# Nanobody substitutions against a Trichococcus polyketide cyclase family protein

The target was a Trichococcus protein of the polyketide cyclase / dehydrase and lipid transport family. Its site was a mostly helical surface, with a leucine and a phenylalanine set among charged side chains.

Target sequence: MDYIKSHIKKSIFIEAPLGKVWQYAANVGNWGDIHDGLKIINQISGNGGLGSVYKAEYDMFGKMVPVNIEVQQSELFPEEFVMRAAIRVDTFDPKEDSFVRQNYTAKAEEGGTTLHLESIQNIPYVDKHKTFDKAAYLEKRDEIAQQAIERIRLFCEE

Starting nanobody: QLQLVESGGGLVQAGGSMRLSCAASGTEEIVDMGWHRQAPGKQRELVARILRRLTRYDDSVKGRFTISRDNTKNTVYLQMNSLKVEDTAVYYCAAILSSDLNSRRPPYYWGQGTQVTVSS

Here is the predicted structure of the unmutated complex.
């Protein structure tokens, strides 16, 4: 079983208060507007905080597949926030180390907020015909992550 | 090359309604569309913007104006209700391209503007 593995880290400084950045970045309901290849369908349970679950579709190797997004951490402090979520595909074997994680963290600083996006993938993949361009796929994932934090900045600033 | 074509401006009485439209032409992906306005003697200021479905409004127009977007037509709309004399301005359509997002301050592409005049 081959795996696609990636660990993408992006940072951006946003000239806006921490609370405003929180409202856009840490709300899973906004992720379909921010991240290409993700569509939020509805919130299944919870209030948006810890343990909340969203029904969504996620681009897996060029095909939109149904997933659940579960909020694993959601904490807003006076000078920082942490929001961590798991993207769960029903066909992942729970006995295997197969996962997708999407994390937003931020710190308040003079003049604004530094936002961090961390996207971690360990996804099983079969490429019978040796036609999958792994490098192009990973480059696209990196571009999507960069565009996501830039879209958040654009929307938070004037 | 991106071009923005505005329509729908004119004269309206206070309390009335008006809908502005802006169609974008070109082959490049547009990430952000919106409306700005410039009143006489003032600087151009944001009115509303939309990123897919996610919207942002200036406080002075919240509850009265609604921005919407038809991505299949690259067209943005501004529905303006409960118009006030203070809303009198030239309204400009604005767009930001996906290819420019790596800039700290991506350039706006502007329409030519449409006059909205609200009479008392």

All structures and binding effects described here were computed, not measured. Residues are numbered sequentially along each chain, without an antibody scheme. Each mutant was made from the template, meaning the best nanobody so far.

## V to Y at position 31, L to I at position 51

For the Y31/I51 mutant, predicted affinity declined. In the template, V31 (CDR1) and L51 (CDR2) both lay against target R151, and L51 also met target F155. The mutant could not be placed reliably, but extra bulk or altered branching may have spoiled this fit.

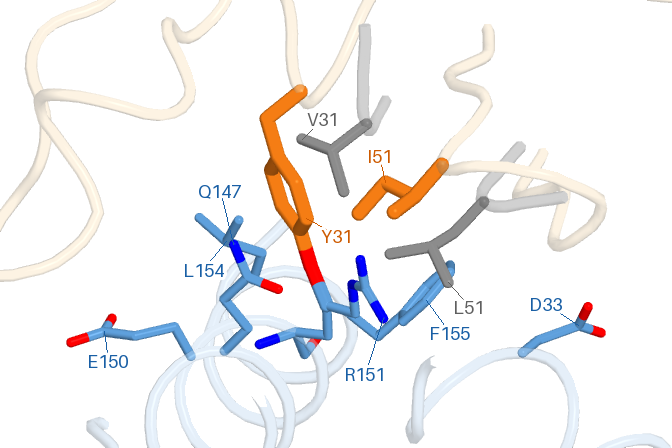
V to Y at position 31 and L to I at position 51, with old side chains gray, new ones orange and target residues, including R151 and F155, blue. Each close-up shows one of several predicted models, with close polar atoms joined by dashes; the text goes by what most predictions agree on, which may be fewer bonds.

## R to K at position 56, R to E at position 104

These substitutions were predicted to destabilize the complex, and no dependable structure emerged. Binder R56 (CDR2) had formed a salt bridge with target E158, and binder R104 (CDR3) with target E15 and E157. Lysine kept the charge with less reach, while glutamate probably faced repulsion.

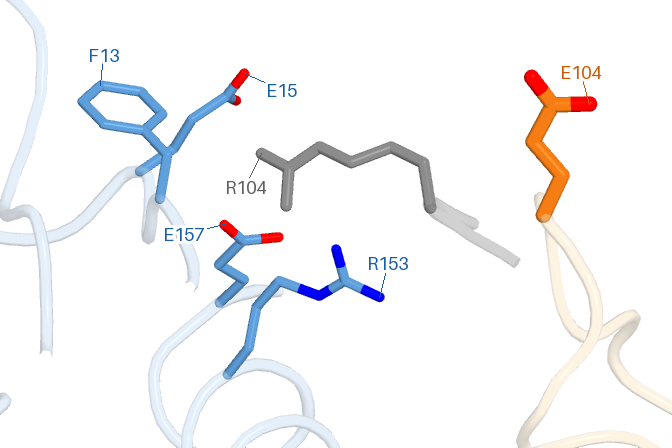
R to E at position 104, overlaid on the template's pose near target E15 and E157.

## E to V at position 29, Y to F at position 108

With V29 and F108, the binder was expected to grip more loosely than the template. Its E29 (CDR1) had sat near the like-charged target D36, and its Y108 (CDR3) had only grazed target E158. Those contacts did not explain the loss, and the mutant's placement was uncertain.

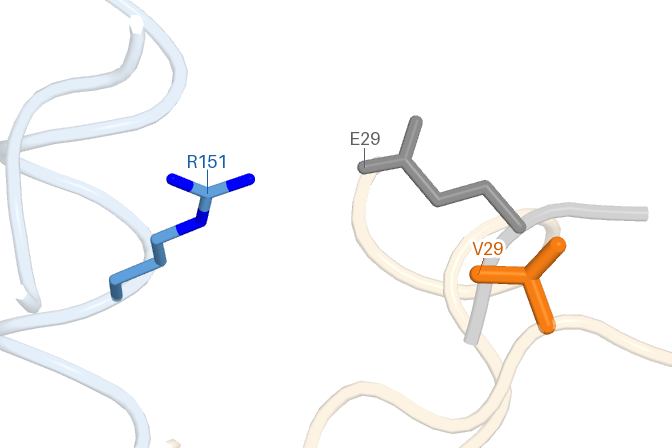
E to V at position 29, shown with target R151.

## L to V at position 54, L to P at position 101

Computed affinity fell for the V54/P101 mutant, whose binding mode was unresolved. Binder L54 (CDR2) had nestled against target Y24, D33 and F155, and binder L101 (CDR3) against target Q147 and E150. Valine may have been too short, or proline may have distorted CDR3.

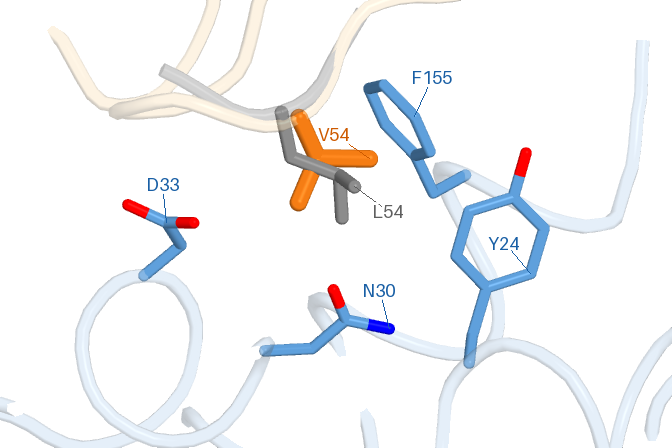
L to V at position 54, overlaid on the template's pose near target Y24, D33 and F155.

## R to G at position 53, S to G at position 98

The two glycines destabilized the modelled complex and left its geometry in doubt. Binder R53 (CDR2) had formed a salt bridge with target D33, whereas binder S98 (CDR3) made little contact. Losing that bridge or making the loops more flexible could have been responsible.

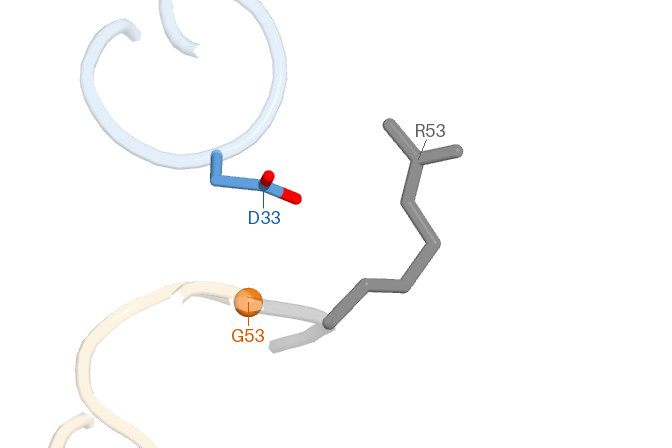
R to G at position 53, overlaid on the template's pose beside target D33.

## R to S at position 49, R to S at position 53

Once both serines were in, the predicted grip weakened, with no trustworthy pose. Binder R49 (CDR2) had covered target L154 and F155 and hydrogen-bonded to the L154 backbone. Small, neutral serines probably could replace neither this nor the bridge from binder R53 to target D33.

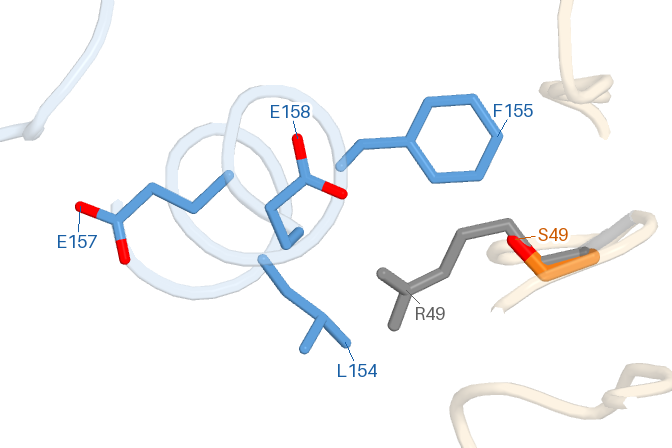
R to S at position 49, overlaid on the template's pose near target L154 and F155.

## S to Y at position 98, R to D at position 104

For the Y98/D104 mutant, predicted affinity dropped. Binder S98 had only skimmed target Q147 and R151, while binder R104 had paired with two target glutamates. The new contacts were uncertain, but aspartate may have repelled those acids, or tyrosine crowded the interface edge.

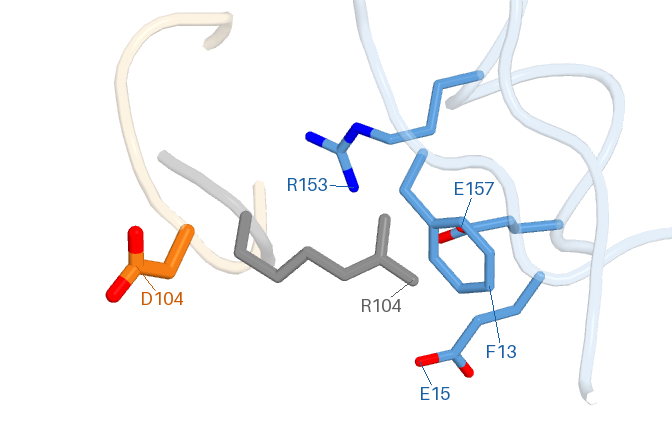
R to D at position 104, with target E15, R153 and E157.

## R to N at position 52, R to V at position 104

This pair was computed to make the complex less stable and gave no reliable arrangement. Binder R52 (CDR2) had formed a salt bridge with target D36. Neutral replacements for it and R104 took charge pairs from two loops at once, a plausible cost.

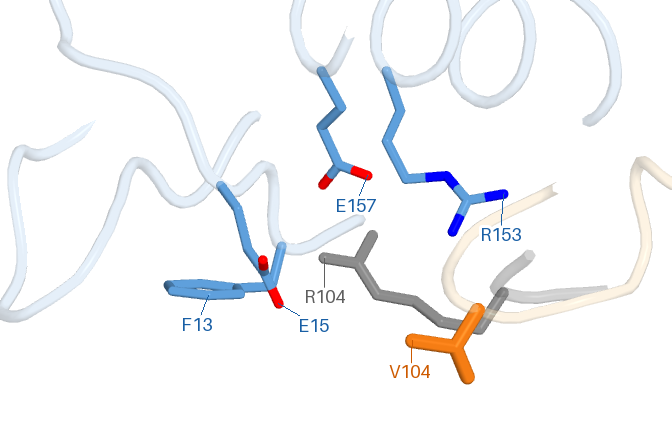
R to V at position 104, with target F13, E15 and E157.

## R to Y at position 104, Y to V at position 108

Carrying Y104 and V108, the binder was expected to hold less tightly, and its position was unclear. Tyrosine could not reproduce the arginine's salt bridges to target E15 and E157. Binder Y108 had hardly met the target, though its ring may have supported CDR3.

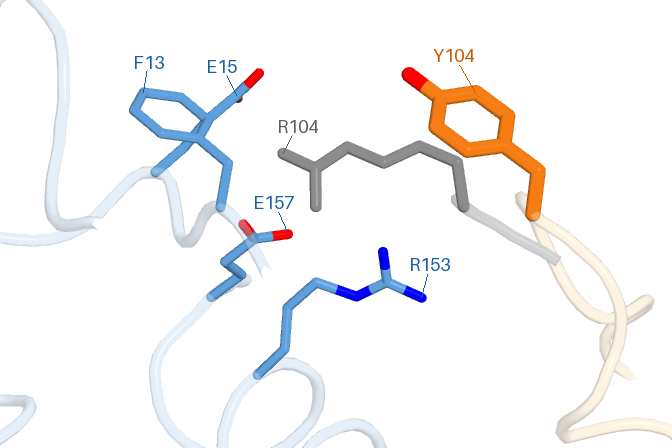
R to Y at position 104, overlaid on the template's pose near target E15 and E157.

## R to N at position 52, N to D at position 102

For the N52/D102 mutant, predicted affinity held steady, and the template was kept. Binder N52 still lay against target D33 and hydrogen-bonded to its backbone instead of that of target G32. The salt bridge to target D36 disappeared, but so did a like-charge approach to target R151, perhaps offsetting it. Binder D102 (CDR3) stayed peripheral, and binder R49 lost its hydrogen bond to target L154.

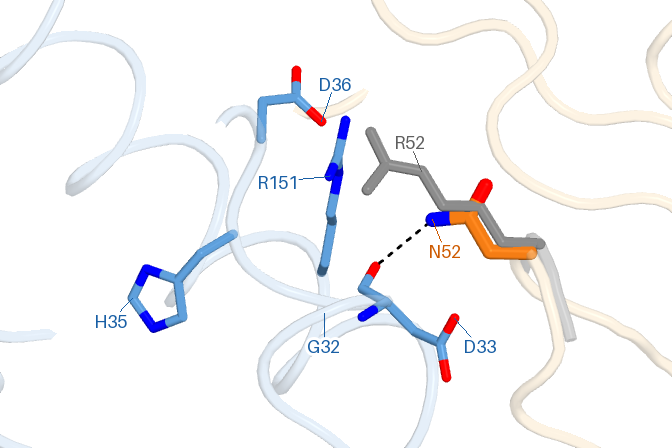
R to N at position 52, with target G32, D33, D36 and R151.

## R to K at position 52, R to L at position 56

The predicted outcome was a destabilized complex, without a well-defined pose. Lysine preserved the charge at binder position 52. Leucine, however, could supply neither the salt bridge from binder R56 to target E158 nor its hydrogen bond to the target F155 backbone, possibly the greater loss.

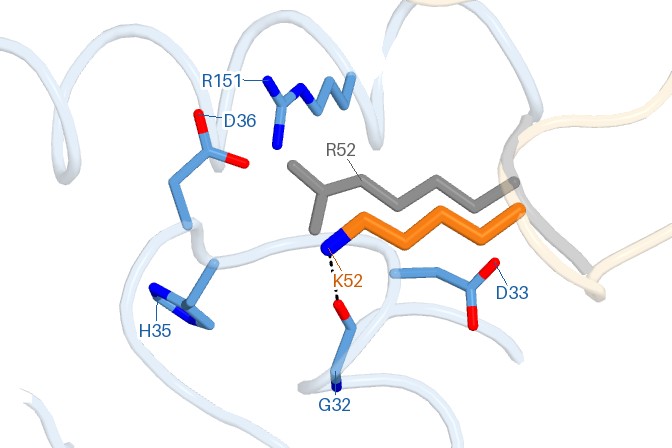
R to K at position 52, with target D33, D36 and R151.

## R to F at position 56, R to D at position 105

With F56 and D105, the modelled grip loosened, and new contacts could not be assigned. Binder R56 had paired with target E158, and binder R105 (CDR3) with target E15. An uncharged ring and an acid were probably poor partners for those glutamates.

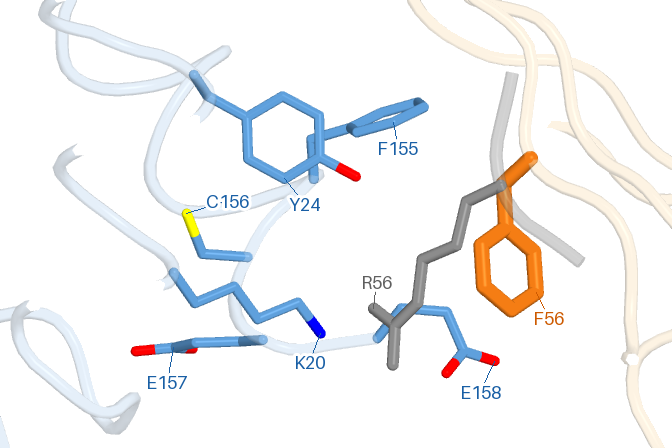
R to F at position 56, with target K20, F155 and E158.

## L to I at position 54, I to D at position 96

Computed affinity declined for the I54/D96 mutant, which found no convincing fit. Binder I96 (CDR3) had rested on target L154, where burying an aspartate would likely be costly. Isoleucine at binder position 54 may also have fitted less well against target Y24 and F155.

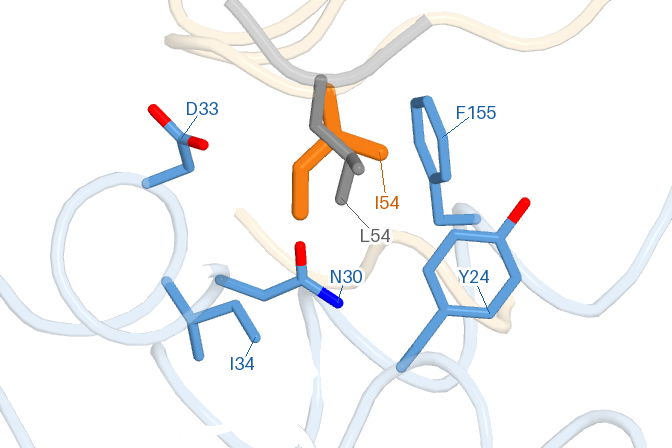
L to I at position 54, overlaid on the template's pose near target Y24, D33 and F155.

## I to V at position 96, N to S at position 102

These substitutions were predicted to stabilize the complex greatly, and the mutant became the template. Binder V96 kept the hydrophobic contact with target L154, while binder S102 only brushed target E150 and R153.

Elsewhere, binder R49 gained a hydrogen bond to the target E157 backbone, and binder R56 settled against target K20. Binder R52 moved its hydrogen bond from the backbone of target G32 to that of D33. Binder E29 no longer sat near target D36, and binder R104 lost its hydrogen bond to target F13. The smaller side chains may have let the nanobody seat better, but neither substitution was tested alone.

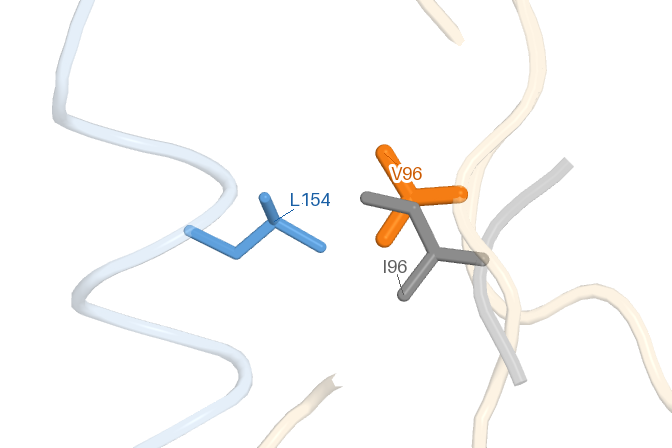
I to V at position 96, beside target L154.

## D to I at position 32, S to D at position 102

Once I32 and D102 were introduced, the binder was expected to grip more loosely than the new template. Its I32 (CDR1) reached target F155 as well as L154, and its D102 lay marginally against target E150, a possible source of repulsion. Binder R49 gained a hydrogen bond to the target F155 backbone, but binder R53, L101 and R104 lost packing against target D33, L154 and E15, respectively.

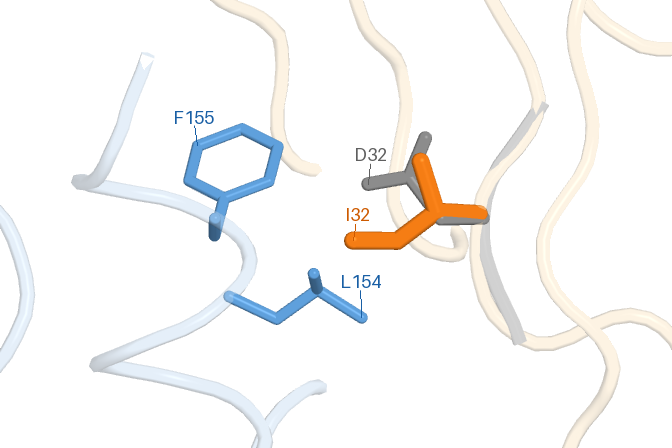
D to I at position 32, with target L154 and F155.

## R to V at position 49, R to Q at position 52

For the V49/Q52 mutant, predicted affinity decreased. Binder V49 still touched target F155 but lacked the arginine's hydrogen bonds to the target backbone at L154 and E157. Binder Q52 hydrogen-bonded to target G32 and D33 but gave up the bridge to D36. Since a neutral residue at position 52 had been tolerated once before, position 49 seemed the likelier cause.

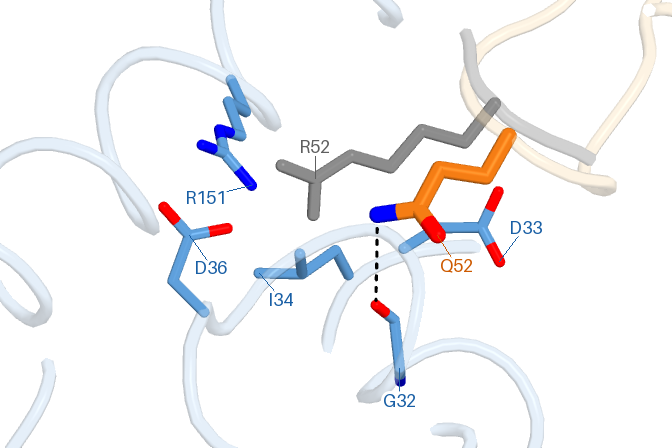
R to Q at position 52, with target G32, D33 and D36.

## D to L at position 32, S to Q at position 103

This pair stabilized the modelled complex and was carried forward. Binder L32 put a hydrophobic side chain against target L154 in place of an acid, plausibly a better match. Binder Q103 (CDR3) kept the hydrogen bond from its own backbone to target R153. Binder R49 gained a bond to the target F155 backbone and binder R104 lost packing against target E15, but both shifts had also occurred in the I32/D102 mutant. The two substitutions' contributions could not be separated.

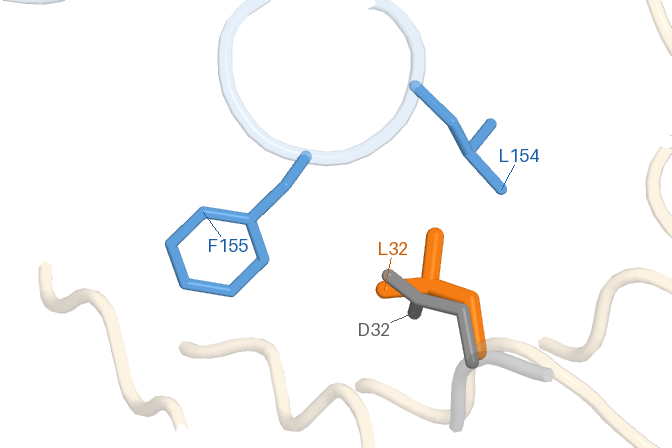
D to L at position 32, with target L154 and F155.

## The nanobody with L32, V96, S102 and Q103

The best design combined D to L at position 32, I to V at position 96, N to S at position 102 and S to Q at position 103. It was predicted to bind far better than the start, through a confidently modelled interface.

Final sequence: QLQLVESGGGLVQAGGSMRLSCAASGTEEIVLMGWHRQAPGKQRELVARILRRLTRYDDSVKGRFTISRDNTKNTVYLQMNSLKVEDTAVYYCAAVLSSDLSQRRPPYYWGQGTQVTVSS

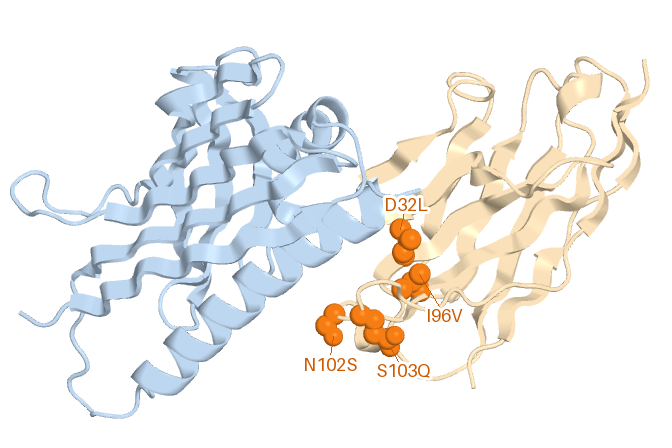
The final complex, with the target pale blue, the binder pale orange and side chains that differ from the start as orange spheres.

## What the predictions favored

The predictions favored hydrophobic cover for target L154 and F155, supplied by binder L32, L51, L54, V96 and L101. Around this patch they favored arginines: binder R49 and R56 bonded to the backbone near the target's C-terminus, while binder R53, R56, R104 and R105 paired with the target's acids D33, E158, E157 and E15. Binder position 52 accepted asparagine in one pairing, position 103 bonded through its backbone, and the best design had a small, neutral residue at 102.

Because substitutions always came in pairs, the warnings are inferences. The predictions argued against removing or reversing the charge at binder positions 49, 53, 56, 104 and 105, placing an acid at 96, or reshaping the leucines at 51, 54 and 101.